The target is YceD, the large ribosomal RNA subunit accumulation protein, from Betaproteobacteria; the sequence used may be a single domain of it.

Target sequence: MSGPAAVHRLEDPFAFARASGTHSGQAAIAAMPRLQDRLAGNAGYVSFVVRGGQDQRQRPLLELEIAGNLTLRCDRCLAPLGFPLQLHSAVLLAHVGEVPPDDDDPESPEWIEAGQELDLLELVEDEIVLSLPLSVRHDQGKCGDGAGMSRADGQDKPFSRLAALLNPQQTNTD

The site includes an acidic, proline-rich loop, a neighbouring strand, and helical and loop segments mixing leucines with charged residues. The binder is a helical miniprotein of 79 residues.

Starting binder: RSSDRLRYLYKRARKRLKKRLKDFDDFRDEFFDEFDESYEELLEEGEEFSEEELIRRFIKIYQEFEEEIEEYKEALAKQ

A model of the two together, with the target as the first chain:
């Protein structure tokens, strides 16, 4: 293995998109430093595919597919929690210094600036990081070693008071 | 490469949050005022930090704001 970054790097991402290229590989979970704080174990790999293409307006884009399993740490009992990954996303390619004119529109696509080369492993890690919730827990009553600890919660408590603090009730109450 | 990666993540995170809030105009304005302020405070306080540490701190900020959206939506659904 001649260095993971060198193997998974596009030399010209715009040409890759024009040619409808395909690049696939595996990324070692242990080699993703931004995930390590969330993991209960880091063995194994995720699989990914990057495909070049164009959107409906003929703008260059990359499609990413990422699949695998992470072993996260349950926020309730701290024991390992299997977290399946099935991610599919697309990003437009923009030249350095260019902002797509419709970027203010919430419905417009995500985009990245791409120079002369693009590191696909960093892109994959970023997709995974942006896909993870702040905390994860086993389903109610499913914490194996921590059955007593999950019982200390009393019940599943999805209710949050933060929304009330951020935006007091807007509806008319009877 | 250095500050570019942090800016890249900020733009992508901001777009994802904007999509989650497309139907909540009033909440969206205040939310992004706070989100953008948190990012700028990180840049100002982070002159002492490496790019990797800034990215780590930004990811935590993003995840906290993402959770606030979910808590807001859950609170509305329970009214």
């Amino acid at each position: 293995m001649s260095g993971p970054a060198a193997v998974h790097r596009l030399e010209d991402p715009f040409a890759f998109a024009r040619a409808s290229g395909t690049h696939s590989g595996q990324a070692a979970i242990a080699a993703m430093p931004r995930l390590q704080d969330r993991l209960a174990g880091n063995a194994g790999y995720v699989s990914f595919v990057v495909r070049g293409g164009q959107d409906q307006r003929q703008r260059p884009l990359l499609e990413l597919e990422i699949a695998g399993n992470l072993t996260l740490r349950c926020d309730r009992c701290l024991a390992p929690l299997g977290f399946p990954l099935q991610l599919h996303s697309a990003v437009l390619l923009a030249h350095v210094g260019e902002v797509p004119p419709d970027d203010d529109d919430p419905e417009s696509p995500e985009w990245i600036e791409a120079g002369q080369e693009l590191d696909l492993l960093e892109l994959v890690e970023d997709e995974i990081v942006l896909s993870l919730p702040l905390s994860v827990r086993h389903d109610q009553g499913k914490c194996g070693d921590g059955a007593g600890m999950s019982r200390a919660d009393g019940q599943d408590k999805p209710f949050s008071r933060l929304a009330a603090l951020l935006n007091p009730q807007q509806t008319n109450t009877d | 490469r250095s500050s570019d990666r942090l800016r890249y993540l900020y733009k992508r995170a901001r777009k994802r949050l904007k999509k989650r809030l497309k139907d909540f105009d009033d909440f969206r304005d205040e939310f992004f005022d706070e989100f953008d302020e948190s990012y700028e405070e990180l840049l100002e306080e982070g002159e002492e930090f490496s790019e990797e540490e800034l990215i780590r701190r930004f990811i935590k900020i993003y995840q906290e704001f993402e959770e606030e959206i979910e808590e807001y939506k859950e609170a509305l659904a329970k009214q």

Nothing here is measured: structures and outcomes alike are computed predictions. Each round makes two swaps in the incumbent, the best binder so far.

## Round 1

Assuming the Y62L and E71D variant were built, would it beat the incumbent at binding?

Result: Probably not; they are predicted to be about even. The binder's Y62, in helix 3, rests on target L130, which the smaller leucine only grazes. E71 has no steady partner, and aspartate just brushes target L166. The pose shifts, trading some contacts for others, and neither swap is kept.

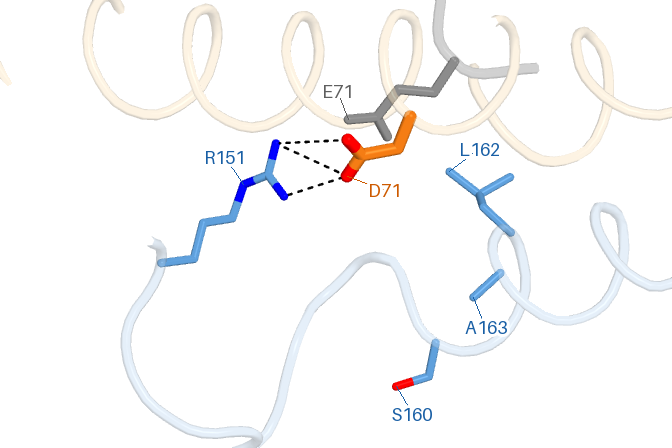
E71D near target R151, S160, L162 and A163, with the old side chain gray, the new one orange and target residues blue. Only one of the repeated predictions is pictured each time, with dashes for its possible hydrogen bonds; the discussion ignores those that don't recur across predictions.

## Round 2

Do R12N and A13F strengthen the binder's hold on the target?

Result: No, predicted binding gets much weaker. In helix 1, R12 forms salt bridges with target E110 and E127 and lies against I112 and L130. Short, neutral asparagine touches target E110 and hydrogen-bonds to the W111 backbone, but forms no salt bridges. F13 presses on target L130, which alanine hardly reaches, and the pose moves. Lost charge pairing, added bulk or both may be responsible.

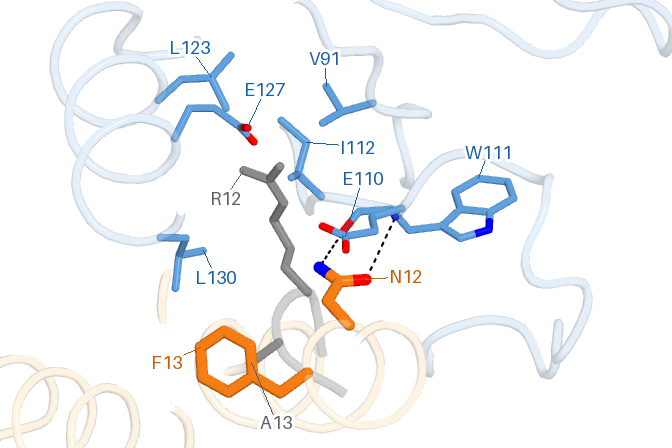
R12N and A13F beside target E110, W111, E127 and L130.

## Round 3

Is the interaction likely to be reinforced by K15R and E67P?

Result: No, it is predicted to be badly undermined. Arginine preserves hydrogen bonding to the target's acidic loop but loses K15's salt bridge to target D103. P67 touches target L134, as glutamate does, and the pose shifts. Proline lacks the backbone NH a helix needs, so distortion of helix 3 is a plausible cause.

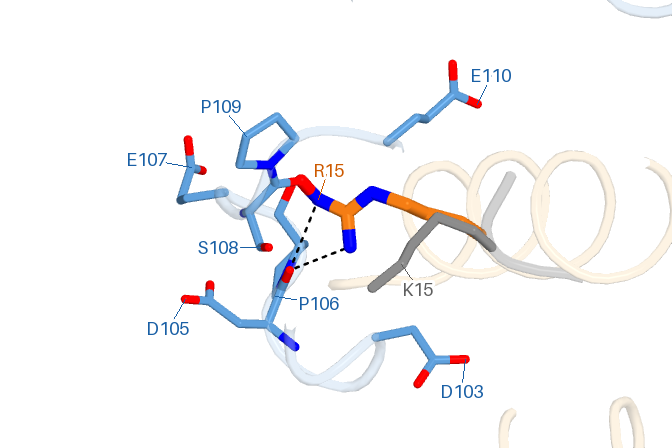
K15R along the target loop from D103 to E110.

## Round 4

How do R12Y and I55Y affect the thermodynamic favourability of binding?

Result: It is predicted to go down. Y12 lies against target E110 and L130 and hydrogen-bonds to E127, but cannot replace arginine's salt bridges. Y55, in helix 3, keeps isoleucine's contact with target R34 and adds a hydrogen bond to D126. The pose shifts. Both rejected variants at binder position 12 remove its charge, suggesting that it matters, though neither tests this alone.

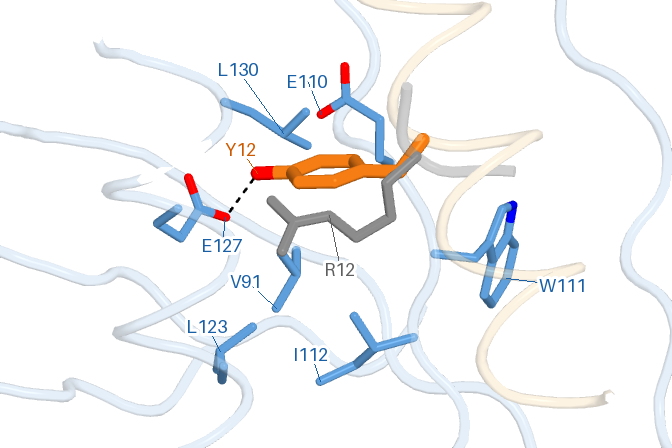
R12Y among target E110, I112, E127 and L130.

## Round 5

In the model, do K19R and R28L tighten or loosen the complex?

Result: They loosen the modelled complex. Binder K19 only skims the acidic loop, whereas arginine hydrogen-bonds to the backbone of target P106 and S108 and pairs with E110. L28, in helix 2, loses arginine's faint touch on target P106. The pose shifts and binder E64 leaves target L134, but the contacts do not clearly explain the decline.

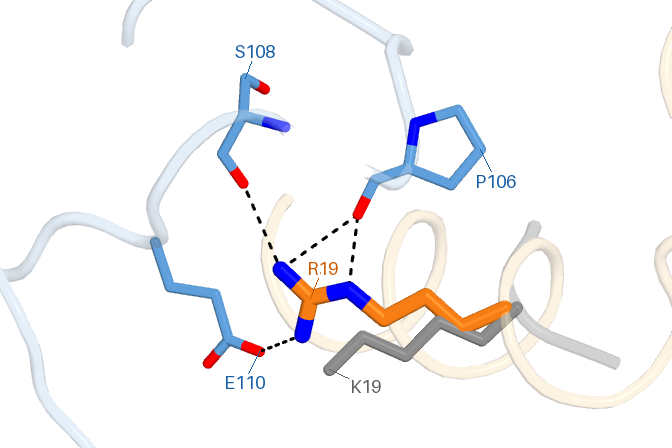
K19R near target P106, S108 and E110, with the old binder laid onto the new pose.

## Round 6

Are R7S and E52D a gain-of-affinity pair?

Result: No, predicted affinity is essentially unchanged. Serine gives up the salt bridge from binder R7 to target E113. D52 retains glutamate's bridge to target R34 and also touches P33. The lost bridge seems dispensable, or is offset by new contacts such as binder E51 pairing with target R34. The starting design remains the incumbent.

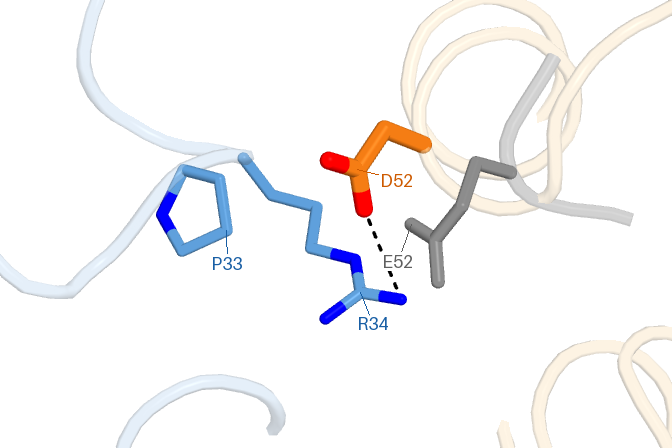
E52D beside target P33 and R34.

## Round 7

Would a variant with Q63I and K78A outdo the incumbent?

Result: Probably not; it is predicted to fall far short. I63, in helix 3, keeps glutamine's contact with target L134 and adds R38, while binder position 78 has no steady partner either way. The pose shifts, separating binder I55 from target R34 and binder K22 from target E107. The swapped residues' own contacts do not account for so large a drop.

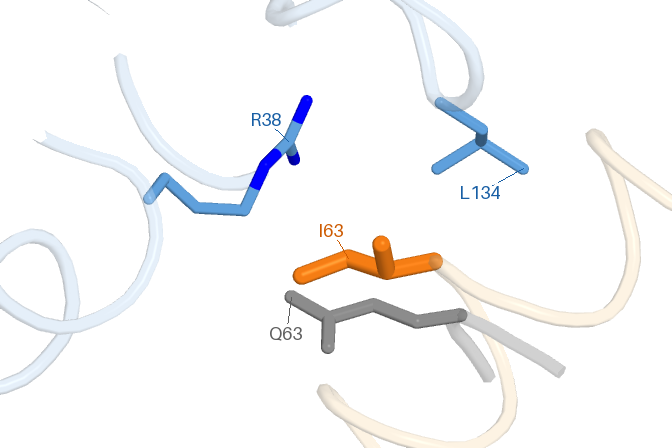
Q63I near target R38 and L134, with the old binder laid onto the new pose.

## Round 8

Do D4R and E66K give the binder a firmer grip?

Result: Yes, predicted binding strengthens, and this variant becomes the incumbent. D4 has no steady contact, but arginine reaches target G97 and E113. E66 hardly meets target L132, whereas lysine hydrogen-bonds to the backbone of L130 and L132. Lysine can donate to backbone carbonyls, as glutamate cannot, and both swaps plausibly suit an acidic target. The pose shifts too, bringing binder Y8 against target A94 and P100.

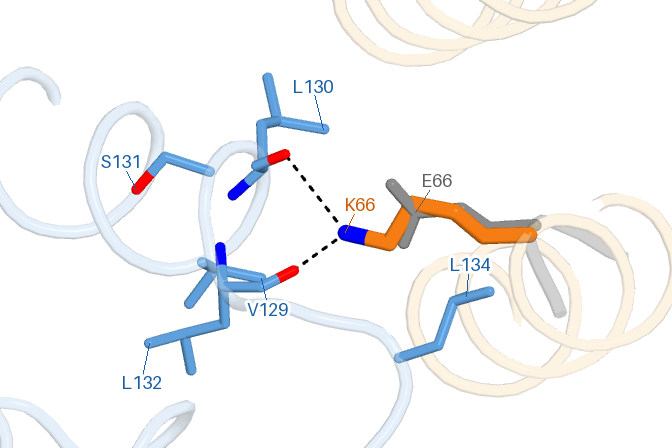
E66K beside target L130, S131, L132 and L134.

## Round 9

Are F65K and E70H likely to reinforce the interaction?

Result: No, it is likely left much as it is. Lysine forfeits the contact between binder F65 and target F159, and neither E70 nor H70 has a steady partner. That aromatic contact appears to contribute little here, and the incumbent stays.

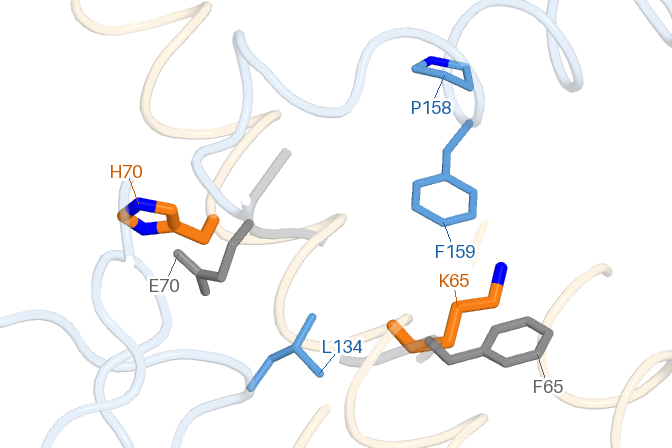
E70H and F65K near target L134, P158 and F159.

## Round 10

What do A13L and Y62I do to the favourability of binding?

Result: It falls in the prediction. L13 leans on target L130, while I62 loses tyrosine's packing and backbone hydrogen bond with that residue and only brushes L134. Since Y62L is tolerated in round 1, losing the ring may not be the whole reason. Crowding at binder position 13, or isoleucine's poorer fit in a helix, could contribute.

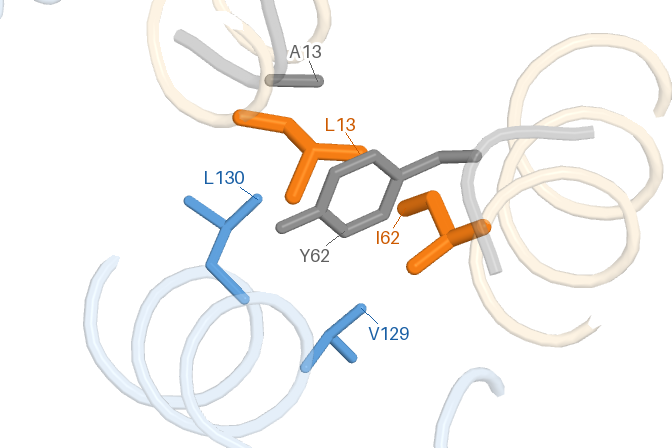
Y62I and A13L around target V129 and L130.

## Round 11

Is the modelled complex tighter or looser with E64D and E71H?

Result: Neither; it is about the same in the model. Binder position 64 has no steady contact with either acid. Histidine drops E71's salt bridge to target K157, and binder K66 loses its hydrogen bond to target L130. Neither link seems essential, and the swaps are set aside.

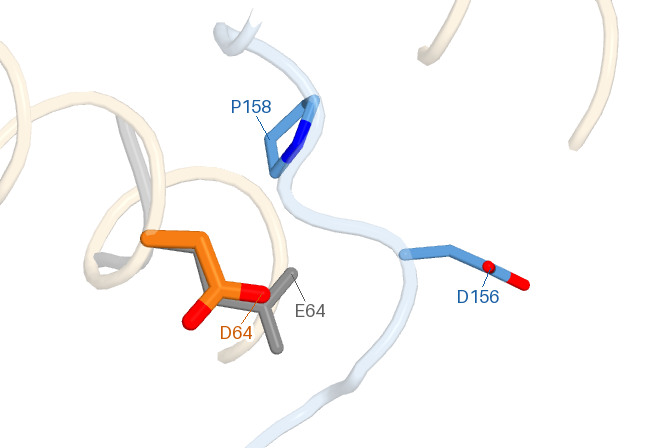
E64D near target D156 and P158.

## Round 12

Do K11Y and R16F bring a gain in affinity?

Result: No, they sharply reduce predicted affinity. Y11 touches target P100 and E110 but lacks lysine's salt bridge to D102. F16 stays on target L130 but loses arginine's bridges to E110 and E127. The pose shifts, and binder Y8 leaves target A94 and P100. Neutral rings probably serve this acidic surface poorly, though the two effects cannot be separated.

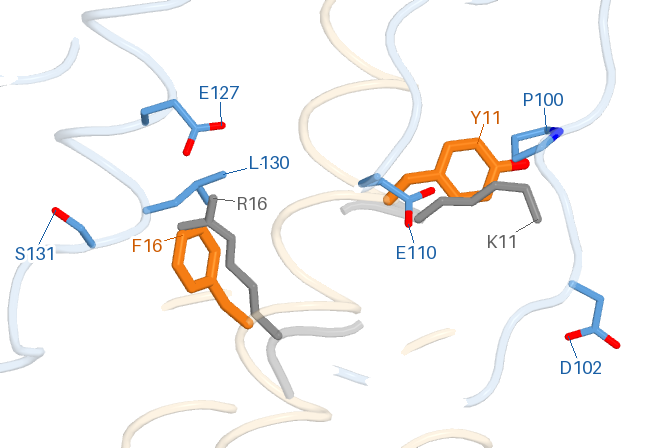
R16F and K11Y with target P100, D102, E110, E127 and L130.

## Round 13

If built, would the R4I and E68A variant bind better than the incumbent?

Result: Probably not; the prediction puts them level. I4 loses arginine's contact with target G97 and only grazes E113. A68 gives up glutamate's contact with target F159 and faintly touches L162 and L166. Arginine at binder position 4 thus looks replaceable, hinting that round 8 owes more to K66 or to removing D4's negative charge. The incumbent keeps R4 and E68.

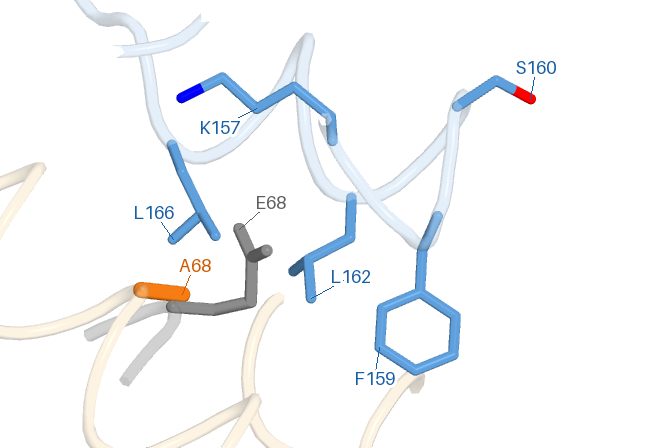
E68A near target F159, L162 and L166.

## Round 14

Do L76F and Q79R strengthen the hold on the target?

Result: No, predicted binding stays roughly where it is. At the binder's C-terminal end, neither L76 nor F76 has a steady contact, and R79 loses glutamine's slight touch on target N167. Both positions seem too peripheral to matter, and neither swap is carried forward.

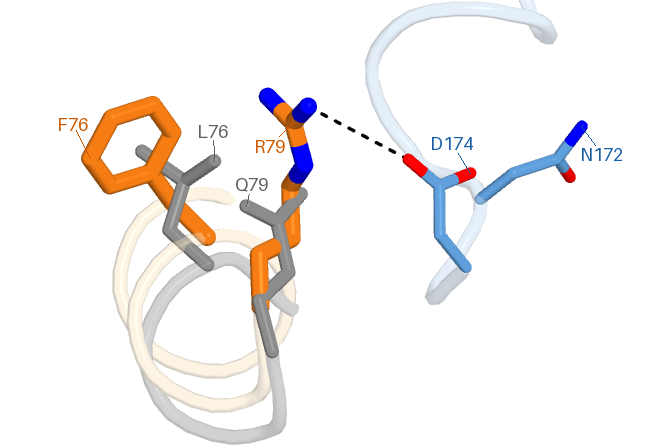
Q79R and L76F with target N172 and D174, the old binder laid onto the new pose.

## Round 15

Is the interaction likely to be bolstered by K15I and Y62L?

Result: No, it is likely left about as is. I15 touches target E110 in place of lysine's salt bridge to D103 and hydrogen bonds to D105 and S108. L62 again only skims target L130. The incumbent stays, but its K15 appears less critical than its contacts suggest, pointing toward proline as the trouble in round 3.

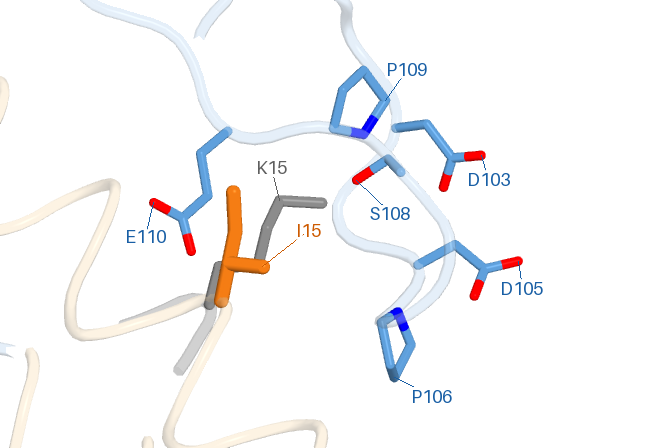
K15I beside target D103, D105, S108 and E110.

## Round 16

How does the favourability of binding respond to E34D and Q63I?

Result: It is predicted to be largely unaffected. Binder position 34, in helix 2, has no steady contact before or after. Q63 now only brushes target R38, V129 and L134, and isoleucine settles against R38. Q63I is therefore not harmful in every setting; round 7 may reflect K78A or the earlier background. Neither swap is kept.

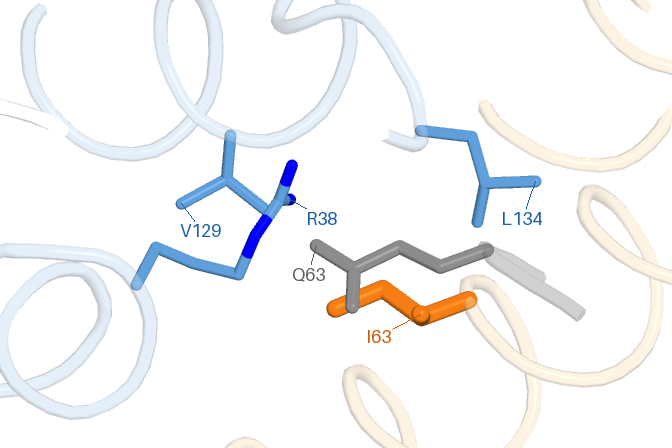
Q63I beside target R38, V129 and L134.

## Round 17

In the model, do Q63W and K78R draw the complex tighter or loosen it?

Result: They tighten the modelled complex, giving a new incumbent. Tryptophan lies against target R38 and V129 and hydrogen-bonds to the V129 backbone. Binder position 78 still has no steady partner, so W63 is the likelier contributor. Its broad ring and NH offer packing and a hydrogen bond together, which isoleucine cannot.

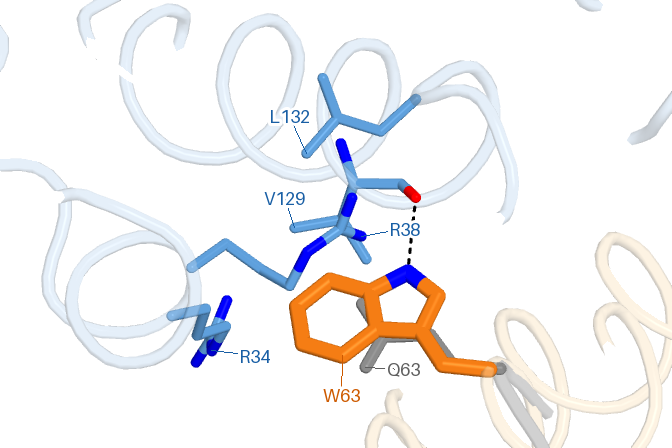
Q63W among target R34, R38, V129 and L132.

## Round 18

Are Y8F and R20M gain-of-affinity swaps?

Result: Yes, together they improve predicted affinity, and both are kept. F8 retains tyrosine's packing with target A94, P100, W111, I112 and E113, but loses the hydrogen bond to the E98 backbone. Binder position 20 makes no steady contact either way. Elsewhere, binder E70 gains hydrogen bonds to the backbone of target L134 and S135. A plain ring may suit this largely nonpolar patch better, though the contacts leave the cause open.

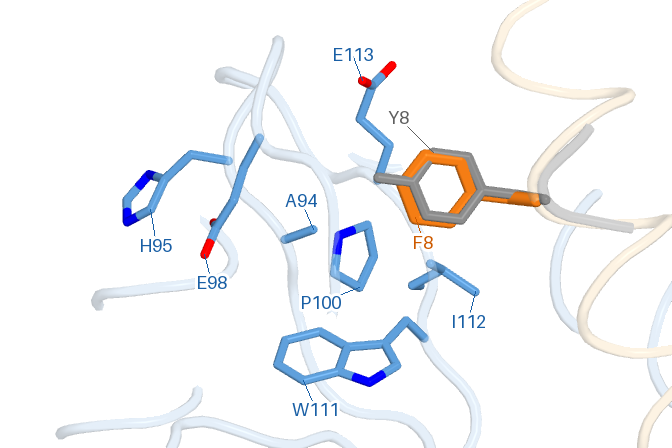
Y8F among target A94, E98, P100, W111, I112 and E113.

## The resulting design

The overall best is the round 18 variant, carrying D4R, Y8F, R20M, Q63W, E66K and K78R. It is predicted to bind far better than the start, with a confidently modelled interface.

Final binder: RSSRRLRFLYKRARKRLKKMLKDFDDFRDEFFDEFDESYEELLEEGEEFSEEELIRRFIKIYWEFKEEIEEYKEALARQ

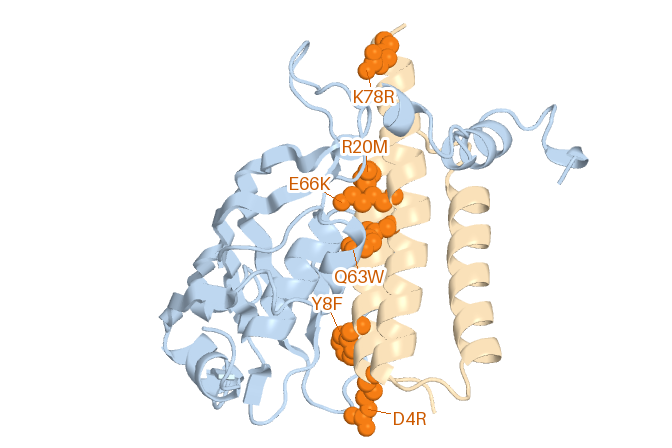
The whole final complex, target pale blue and binder pale orange, with side chains that differ from the start as orange spheres.

## What this target wants

On binder helix 1, the predictions favor long, positive side chains facing the target's acids, especially R12 and R16 against target E110 and E127, with K11 toward target D102. They also favor phenylalanine at binder position 8, against target A94, P100, W111 and I112.

On helix 3, they favor tryptophan at position 63, against target R38 and V129, and lysine at 66, donating hydrogen bonds to the target backbone from L130 to L132. Binder positions 4, 7, 15, 64, 65, 71, 76 and 79 tolerate the swaps that leave the prediction level, as does position 62 with leucine.

Because every swap comes in a pair, the cautions are inferences. The predictions argue against neutral replacements for binder R12 or R16, bulk at position 13, and proline within helix 3. They give no reason to pursue extra contacts for their own sake, since the variant with R19 adds them and is still predicted to bind more weakly.